# Shaping a nanobody against ribosomal protein L14e

The target was the archaeal 50S ribosomal protein L14e: MTAIETGRVCIKTRGRNAGKYCIITETIDDNYVTITGPKALNKIKTKKCNIDHLALTGKKLDIKDKATEKDVEEAIESANLTDTFKQGLKL

The starting binder was a 117-residue nanobody, numbered sequentially here rather than by an antibody scheme: DVQLVESGGGVVQPGGSLRLSCVASGYNSSMLIAGWYRQAPGKEREKVAHILDNGTTDYADSAKGRFTISRDESKNTVYLQMNSLRPEDTAAYYCRALNFYELRFYWGQGTLVTVSS

Modelled complex:
């Protein structure tokens, strides 16, 4: 089941970062989550993001709430998604 | 393994219509993003249209107003309705989809569209 939760891999759908992957690191409320790219992989810093600007994927990483960008980067590498995050979508 | 299979190509006269279908099959084959691309002889492959799982669409200028992309999630299928076809629409048409779980793009093998009198 696909849910808005920590570890969920998403795609940004709005703004200058549209087409980039990101990870939810914390749920804030019904409308907002914290995401990271992380910055080292695709320039998206850890920040608050409107859920309506995200497309959910079926991929969930095993990370804890408020995981550091380094922890997230390691989880991405363990899932073999580092190049995917660096490249983003090529539509 | 995930597989995309296109159908609906053929020969049609200028002004005619065709409906292309692309069915995704295999374990966990749901499509997060699906699209149609085409390649005419001697030319580079180009995007025609794409559709996201939330229904958002985008069209190349050459397709806008004549072609409609749609999806049927219950059949794991994406369609391209092509109206008012012109000889310059002659190409191999390819389905491309981002797998919802793997986050990997797949291509179909293509279906040929020929617009000729």
């Amino acid at each position: 089941m696909t849910a808005i939760e920590t570890g969920r891999v998403c795609i940004k759908t709005r703004g200058r970062n549209a087409g980039k992957y990101c990870i939810i690191t914390e749920t804030i409320d019904d409308n907002y989550v914290t995401i990271t790219g992380p910055k080292a992989l695709n320039k998206i810093k850890t920040k608050k993001c409107n859920i309506d600007h995200l497309a959910l994927t079926g991929k969930k990483l095993d990370i804890k709430d408020k995981a550091t960008e380094k922890d997230v980067e390691e989880a991405i590498e363990s899932a073999n998604l580092t190049d995917t995050f660096k490249q983003g979508l090529k539509l | 393994d995930v597989q995309l299979v296109e159908s609906g190509g053929g020969v049609v006269q200028p002004g005619g219509s065709l409906r292309l279908s692309c069915v995704a099959s295999g374990y966990n084959s749901s499509m997060l993003i699906a699209g149609w691309y085409r390649q005419a002889p001697g030319k580079e492959r180009e995007k025609v249209a794409h559709i996201l799982d939330n229904g958002t669409t985008d069209y190349a200028d050459s397709a806008k107003g004549r072609f409609t992309i749609s999806r049927d999630e219950s059949k794991n299928t994406v369609y391209l309705q092509m109206n008012s076809l012109r000889p310059e629409d002659t190409a191999a048409y390819y389905c491309r989809a981002l797998n919802f779980y793997e986050l990997r793009f797949y291509w179909g093998q293509g279906t040929l569209v020929t617009v000729s009198s």

The site combined strand residues of the target, including I11, Y21 and L54 to L56, with loop residues such as T13, T57 to K59 and L89 to L91. Initially, the binder's CDR3 loop lay against target Y21 and T57 to K59, while binder I33, Y37, H50, R96 and F105 gathered around target L89 to L91. Every structure and effect on binding below came from computation, not experiment.

## Round 1: L32V

Binder L32, in CDR1, grazed target I11, L56 and T57. With L32V, predicted affinity held level, and the incumbent stayed. The shorter valine packed against target I11 and CDR2 gained contacts, but losses at target V9 and L89 may have offset them.

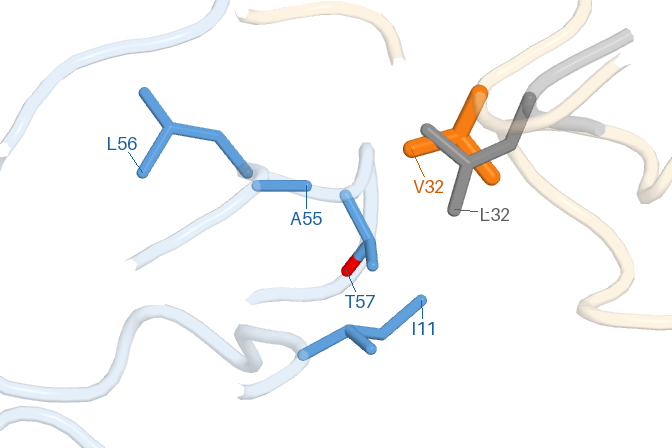
L32V near target I11, L56 and T57, with the old side chain gray, the new one orange and target residues blue. The close-ups each come from a single predicted structure, whose polar contacts are dashed; some don't hold up in repeat predictions, and the text doesn't count them.

## Round 2: L52F

Binder L52, in CDR2, had no consistent partner. L52F tightened the modelled grip and became the incumbent. Phenylalanine reached target T13 and L91, and binder K47 also settled against L91. The larger ring probably filled space that leucine could not, outweighing contacts lost elsewhere.

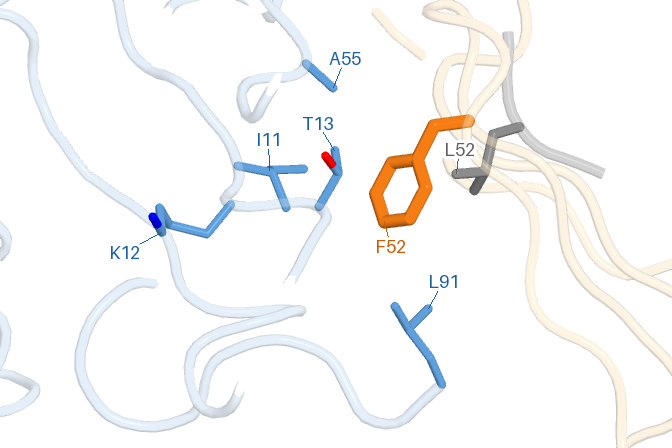
L52F among target I11, T13, A55 and L91.

## Round 3: T56N

Binder T56, in CDR2, rested against target T13. With T56N, predicted engagement faded. Asparagine found no lasting contact, and binder F52 also lost T13. Threonine's methyl-bearing branch may have helped seat this part of the loop.

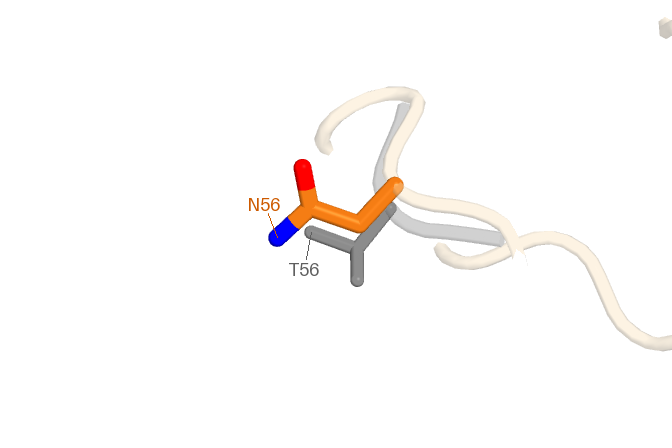
T56N, with the old binder laid onto the new pose.

## Round 4: F100Y

Binder F100, in CDR3, lay against target T2, T57 and G58, with a backbone-to-backbone hydrogen bond to G58. The computed F100Y interface rated about equal to the incumbent's, so F100 stayed. Tyrosine kept those contacts and added a hydrogen bond to target T2, perhaps worth little against competition from water.

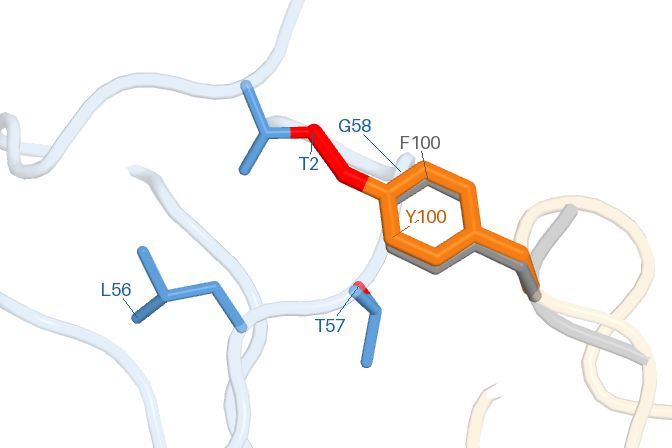
F100Y beside target T2, T57 and G58.

## Round 5: D53M/L98R

Binder D53, in CDR2, brushed target A55 and L56, while binder L98, in CDR3, packed against target L89. Predicted affinity fell sharply with D53M/L98R. The variant could not be placed reliably, leaving no contacts to interpret. A charge beside nonpolar L89 was a plausible cause, but neither mutation was tested alone.

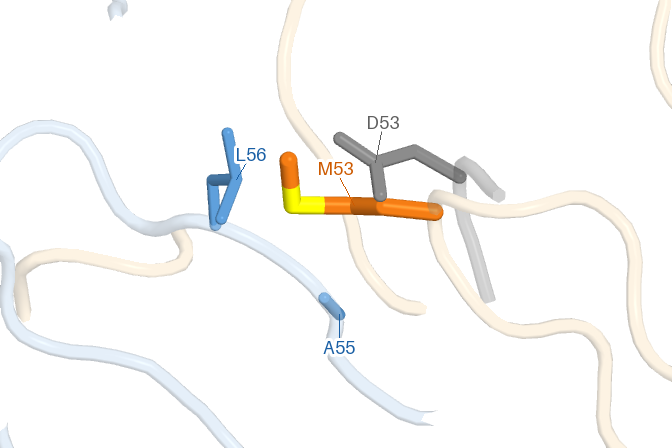
D53M near target A55 and L56, with the variant laid onto the earlier design's pose.

## Round 6: E102Q

Binder E102, in CDR3, only skimmed target K59. E102Q neither tightened nor loosened the predicted grip and was not kept. Glutamine made no persistent contact, suggesting that the glutamate's attraction to the lysine had mattered little.

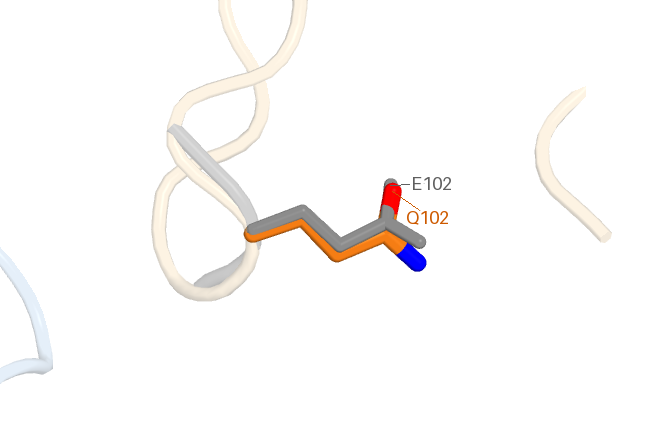
E102Q in close-up.

## Round 7: F105I

Binder F105, in CDR3, leaned on target L89. Modelled engagement faded greatly with F105I. Isoleucine still touched L89, but binder L32, K47 and L103 lost target I11, L91 and Y21, respectively. The broad ring may have supported the fit of the wider interface.

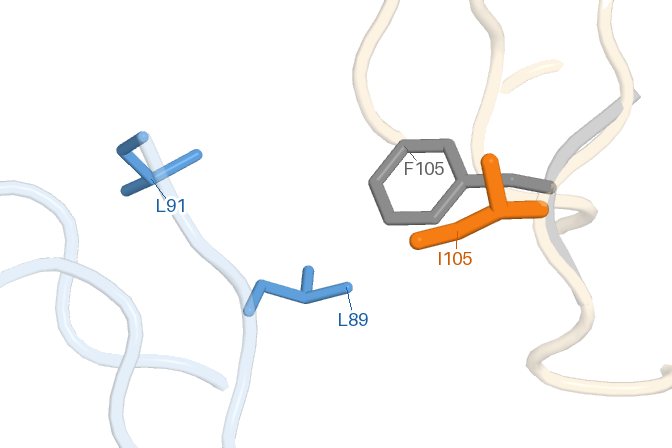
F105I beside target L89 and L91.

## Round 8: I33L/L98Y

Binder I33, in CDR1, contacted target L91, and binder L98 met target L89. The computed I33L/L98Y interface rated worse than the incumbent's. The new leucine only grazed target L89 and L91, while tyrosine packed against target I11, Y21 and L89 and hydrogen-bonded to Y21. Looser packing at L91, which binder K47 also left, may have outweighed those gains, though either mutation could have been responsible.

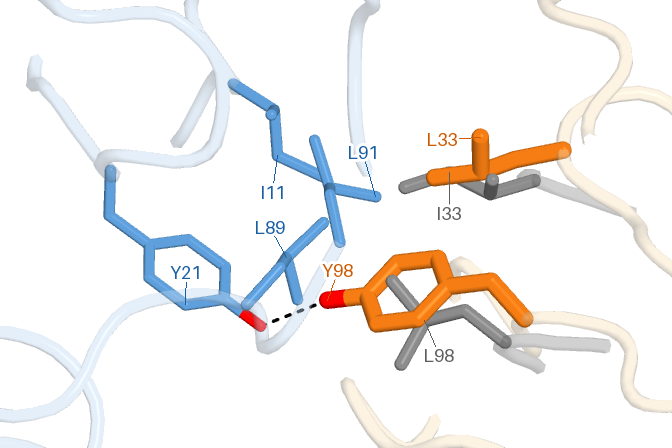
I33L/L98Y among target I11, Y21, L89 and L91.

## Round 9: N54T

Binder N54, in CDR2, hydrogen-bonded to the backbone of target L54. N54T retained the predicted affinity, and the incumbent stood. Threonine packed against target A55 instead, apparently an even trade for the bond.

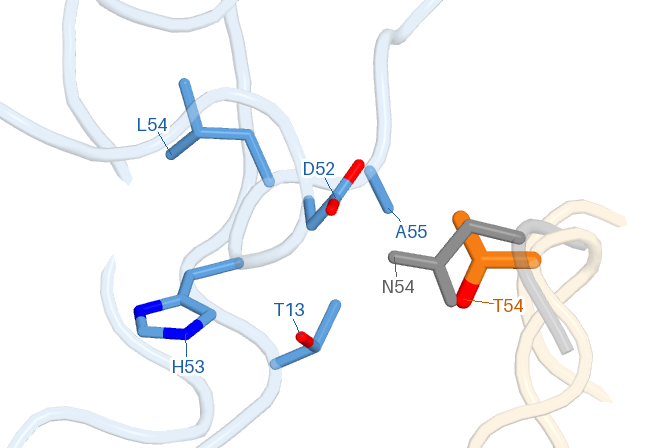
N54T near target T13, L54 and A55.

## Round 10: I33Y

Binder I33 sat against target L91. The modelled grip hardly changed with I33Y, so isoleucine stayed. Tyrosine kept that contact, suggesting room for a larger side chain. Elsewhere, gains at target T13, A55 and L89 came with binder K47 leaving L91.

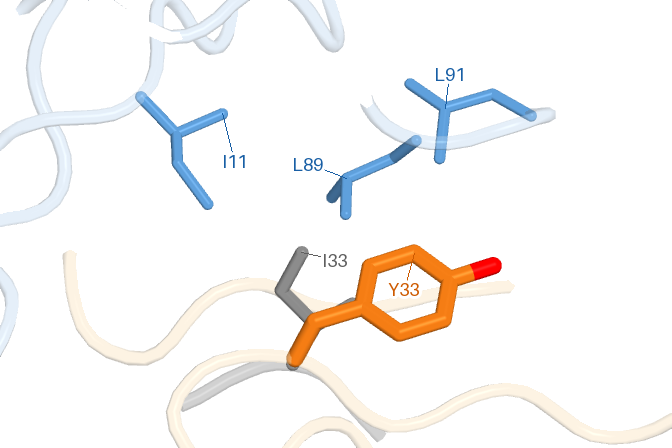
I33Y beside target I11, L89 and L91.

## Round 11: N54S

N54S replaced the binder asparagine bonded to the backbone of target L54. Predicted engagement weakened. Serine held no regular contact, probably because it lacked both asparagine's reach and the methyl group that let threonine compensate.

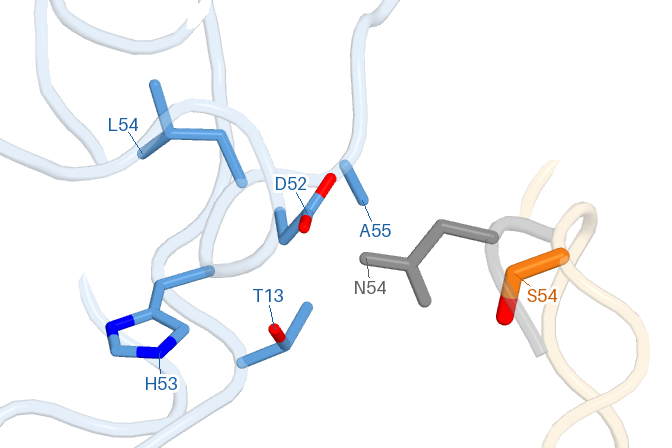
N54S near target D52, L54 and A55.

## Round 12: L103E

Binder L103, in CDR3, nestled among target Y21, T57 and K59. The computed L103E interface rated far below the incumbent's. No dependable binding arrangement emerged. Despite the nearby lysine, this spot probably needed nonpolar packing, and burying a carboxylate is costly.

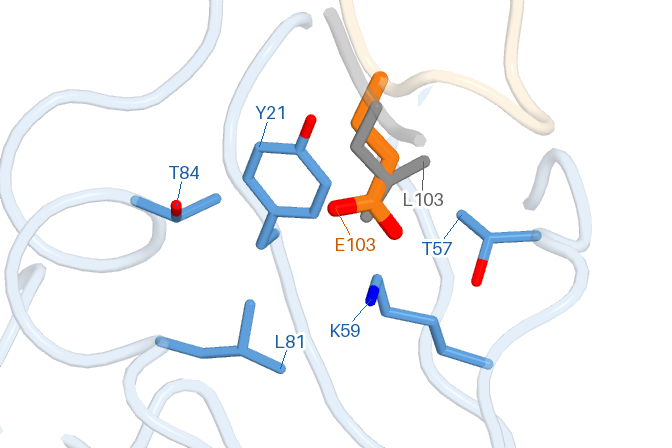
L103E with target Y21, T57 and K59.

## Round 13: N54Y/E102W

Binder N54 bonded to the backbone of target L54, and binder E102 lightly touched target K59. Predicted affinity diminished with N54Y/E102W. Tyrosine exchanged the bond for packing against target T13 and A55, while tryptophan found no stable partner. Binder I33 and K47 lost target L91, and binder F52 lost target T13. Added bulk at either position may have shifted the fit.

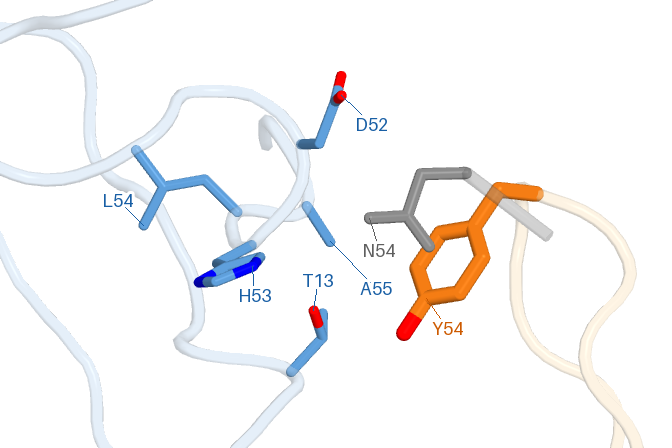
N54Y near target T13, L54 and A55.

## Round 14: L103H

L103H changed the binder leucine lying against target Y21, T57 and K59. The predicted grip loosened greatly. Histidine kept Y21 and K59 and even hydrogen-bonded to Y21, but lost T57. Together with L103E, this suggested that polar interactions were a poor substitute for leucine's hydrophobic fit.

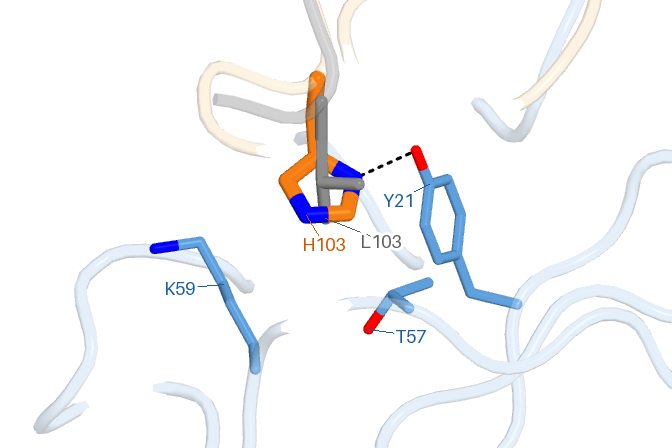
L103H among target Y21, T57 and K59.

## Round 15: L32V

Binder L32 now packed against target I11 and T57. With L32V, predicted engagement intensified greatly, and the variant became the incumbent. Valine kept I11, binder I33 joined it there, and binder N54 and T56 gained packing and a hydrogen bond, respectively, at target T13.

The same mutation had been neutral in round 1, and the two backgrounds differed only by L52F. The smaller side chain perhaps let CDR1 and CDR2 settle more snugly once F52 was present.

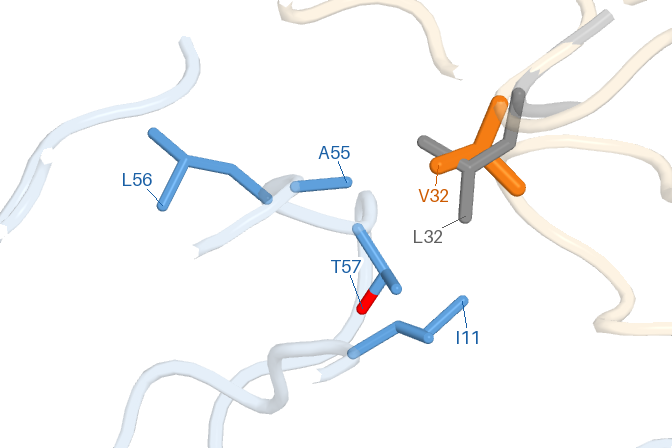
L32V beside target I11, A55, L56 and T57.

## Round 16: E102T

Binder E102 still just brushed target K59. The computed E102T interface roughly matched the incumbent's, and the mutation was dropped. Threonine touched K59 just as faintly, again suggesting that the charge was dispensable.

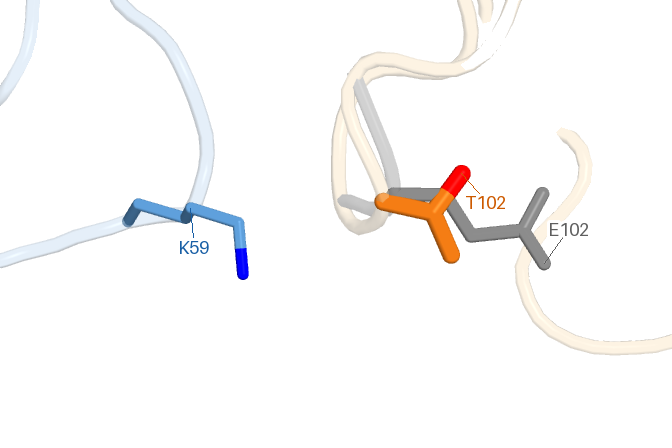
E102T near target K59.

## Round 17: S30R/D53N

Binder S30, in CDR1, had no regular contact, and binder D53 grazed target A55 and L56. Predicted affinity improved with S30R/D53N, and both mutations were carried forward. Arginine only skimmed target T2, whereas asparagine hydrogen-bonded to the backbone of target L56. An amide can donate a hydrogen bond where a carboxylate cannot, which might explain the gain, but the two mutations were never separated.

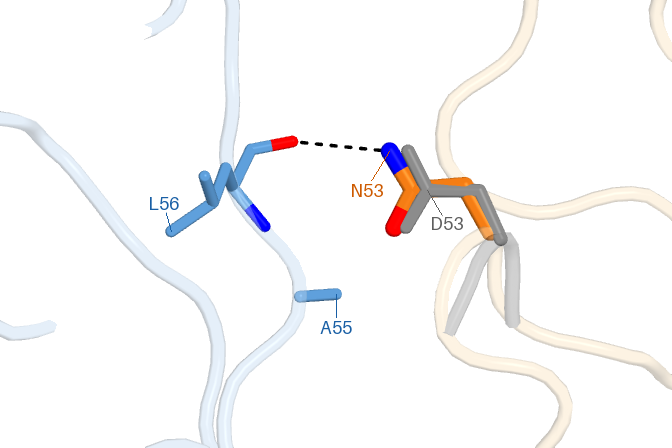
D53N beside target A55 and L56.

## Round 18: N53M/N54H

Binder N53 bonded to the backbone of target L56. Binder N54 by now bonded to target T13 and the backbones of D52 and L54, also packing against L54. N53M/N54H loosened the modelled grip. Methionine found no steady partner, and histidine packed against T13 but kept only the D52 bond. The thinner hydrogen-bond network probably hurt, as may CDR1's loss of target I11.

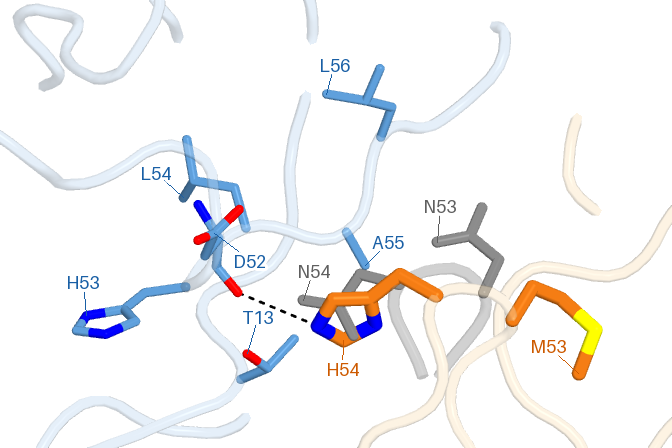
N53M/N54H near target T13, D52, L54 and L56.

## Round 19: R30K

Binder R30 made glancing contact with target T2. Predicted engagement remained steady with R30K, so the incumbent stayed. Lysine made no lasting contact, suggesting that arginine's light touch contributed little.

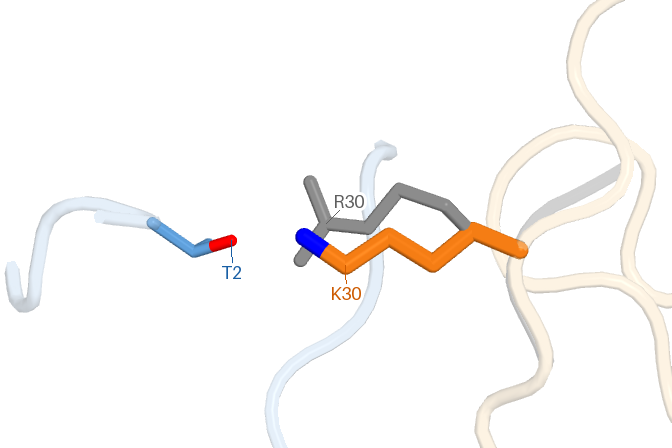
R30K near target T2.

## What this target wants from a binder

The best design carried S30R/L32V/L52F/D53N, and its confidently modelled interface rated far above the starting one: DVQLVESGGGVVQPGGSLRLSCVASGYNSRMVIAGWYRQAPGKEREKVAHIFNNGTTDYADSAKGRFTISRDESKNTVYLQMNSLRPEDTAAYYCRALNFYELRFYWGQGTLVTVSS

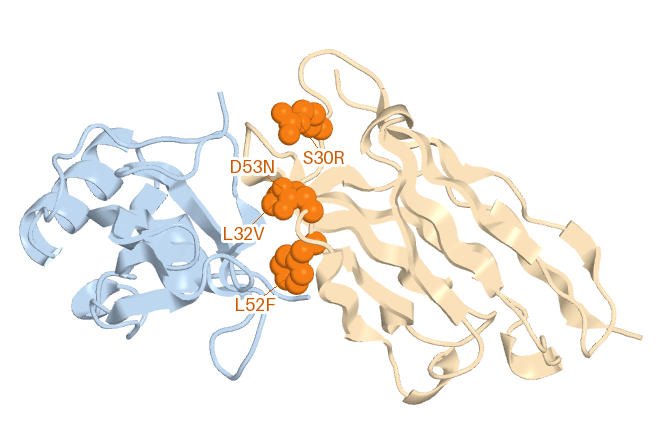
The final complex, with the target pale blue, the binder pale orange and side chains that differ from the start as orange spheres.

The predictions favored hydrophobic packing over much of this site. On the binder, that meant an aromatic F52 spanning target T13 and L91, paired with a compact V32 against target I11. It also meant leucine at 103 against target Y21, T57 and K59, and the F105 ring beside target L89 and L91. Binder I33, K47, H50 and L98 completed the packing around those two leucines, while binder Y37 and R96 bonded to the nearby backbone.

In CDR2, the predictions favored modest polar side chains: binder N53 and N54 for the target backbone at D52, L54 and L56, and binder T56 for target T13. Binder positions 30 and 102 tolerated the single mutations tried, tyrosine was acceptable at 33 and 100, and threonine was acceptable at 54.

The models argued against polar replacements at binder 103, isoleucine at 105, serine at 54 and asparagine at 56. Bulkier residues at 53, 54 and 98 also fared poorly, though only in paired mutations. An extra hydrogen bond did not guarantee better predicted binding, and a mutation that was neutral in one background could be valuable in another.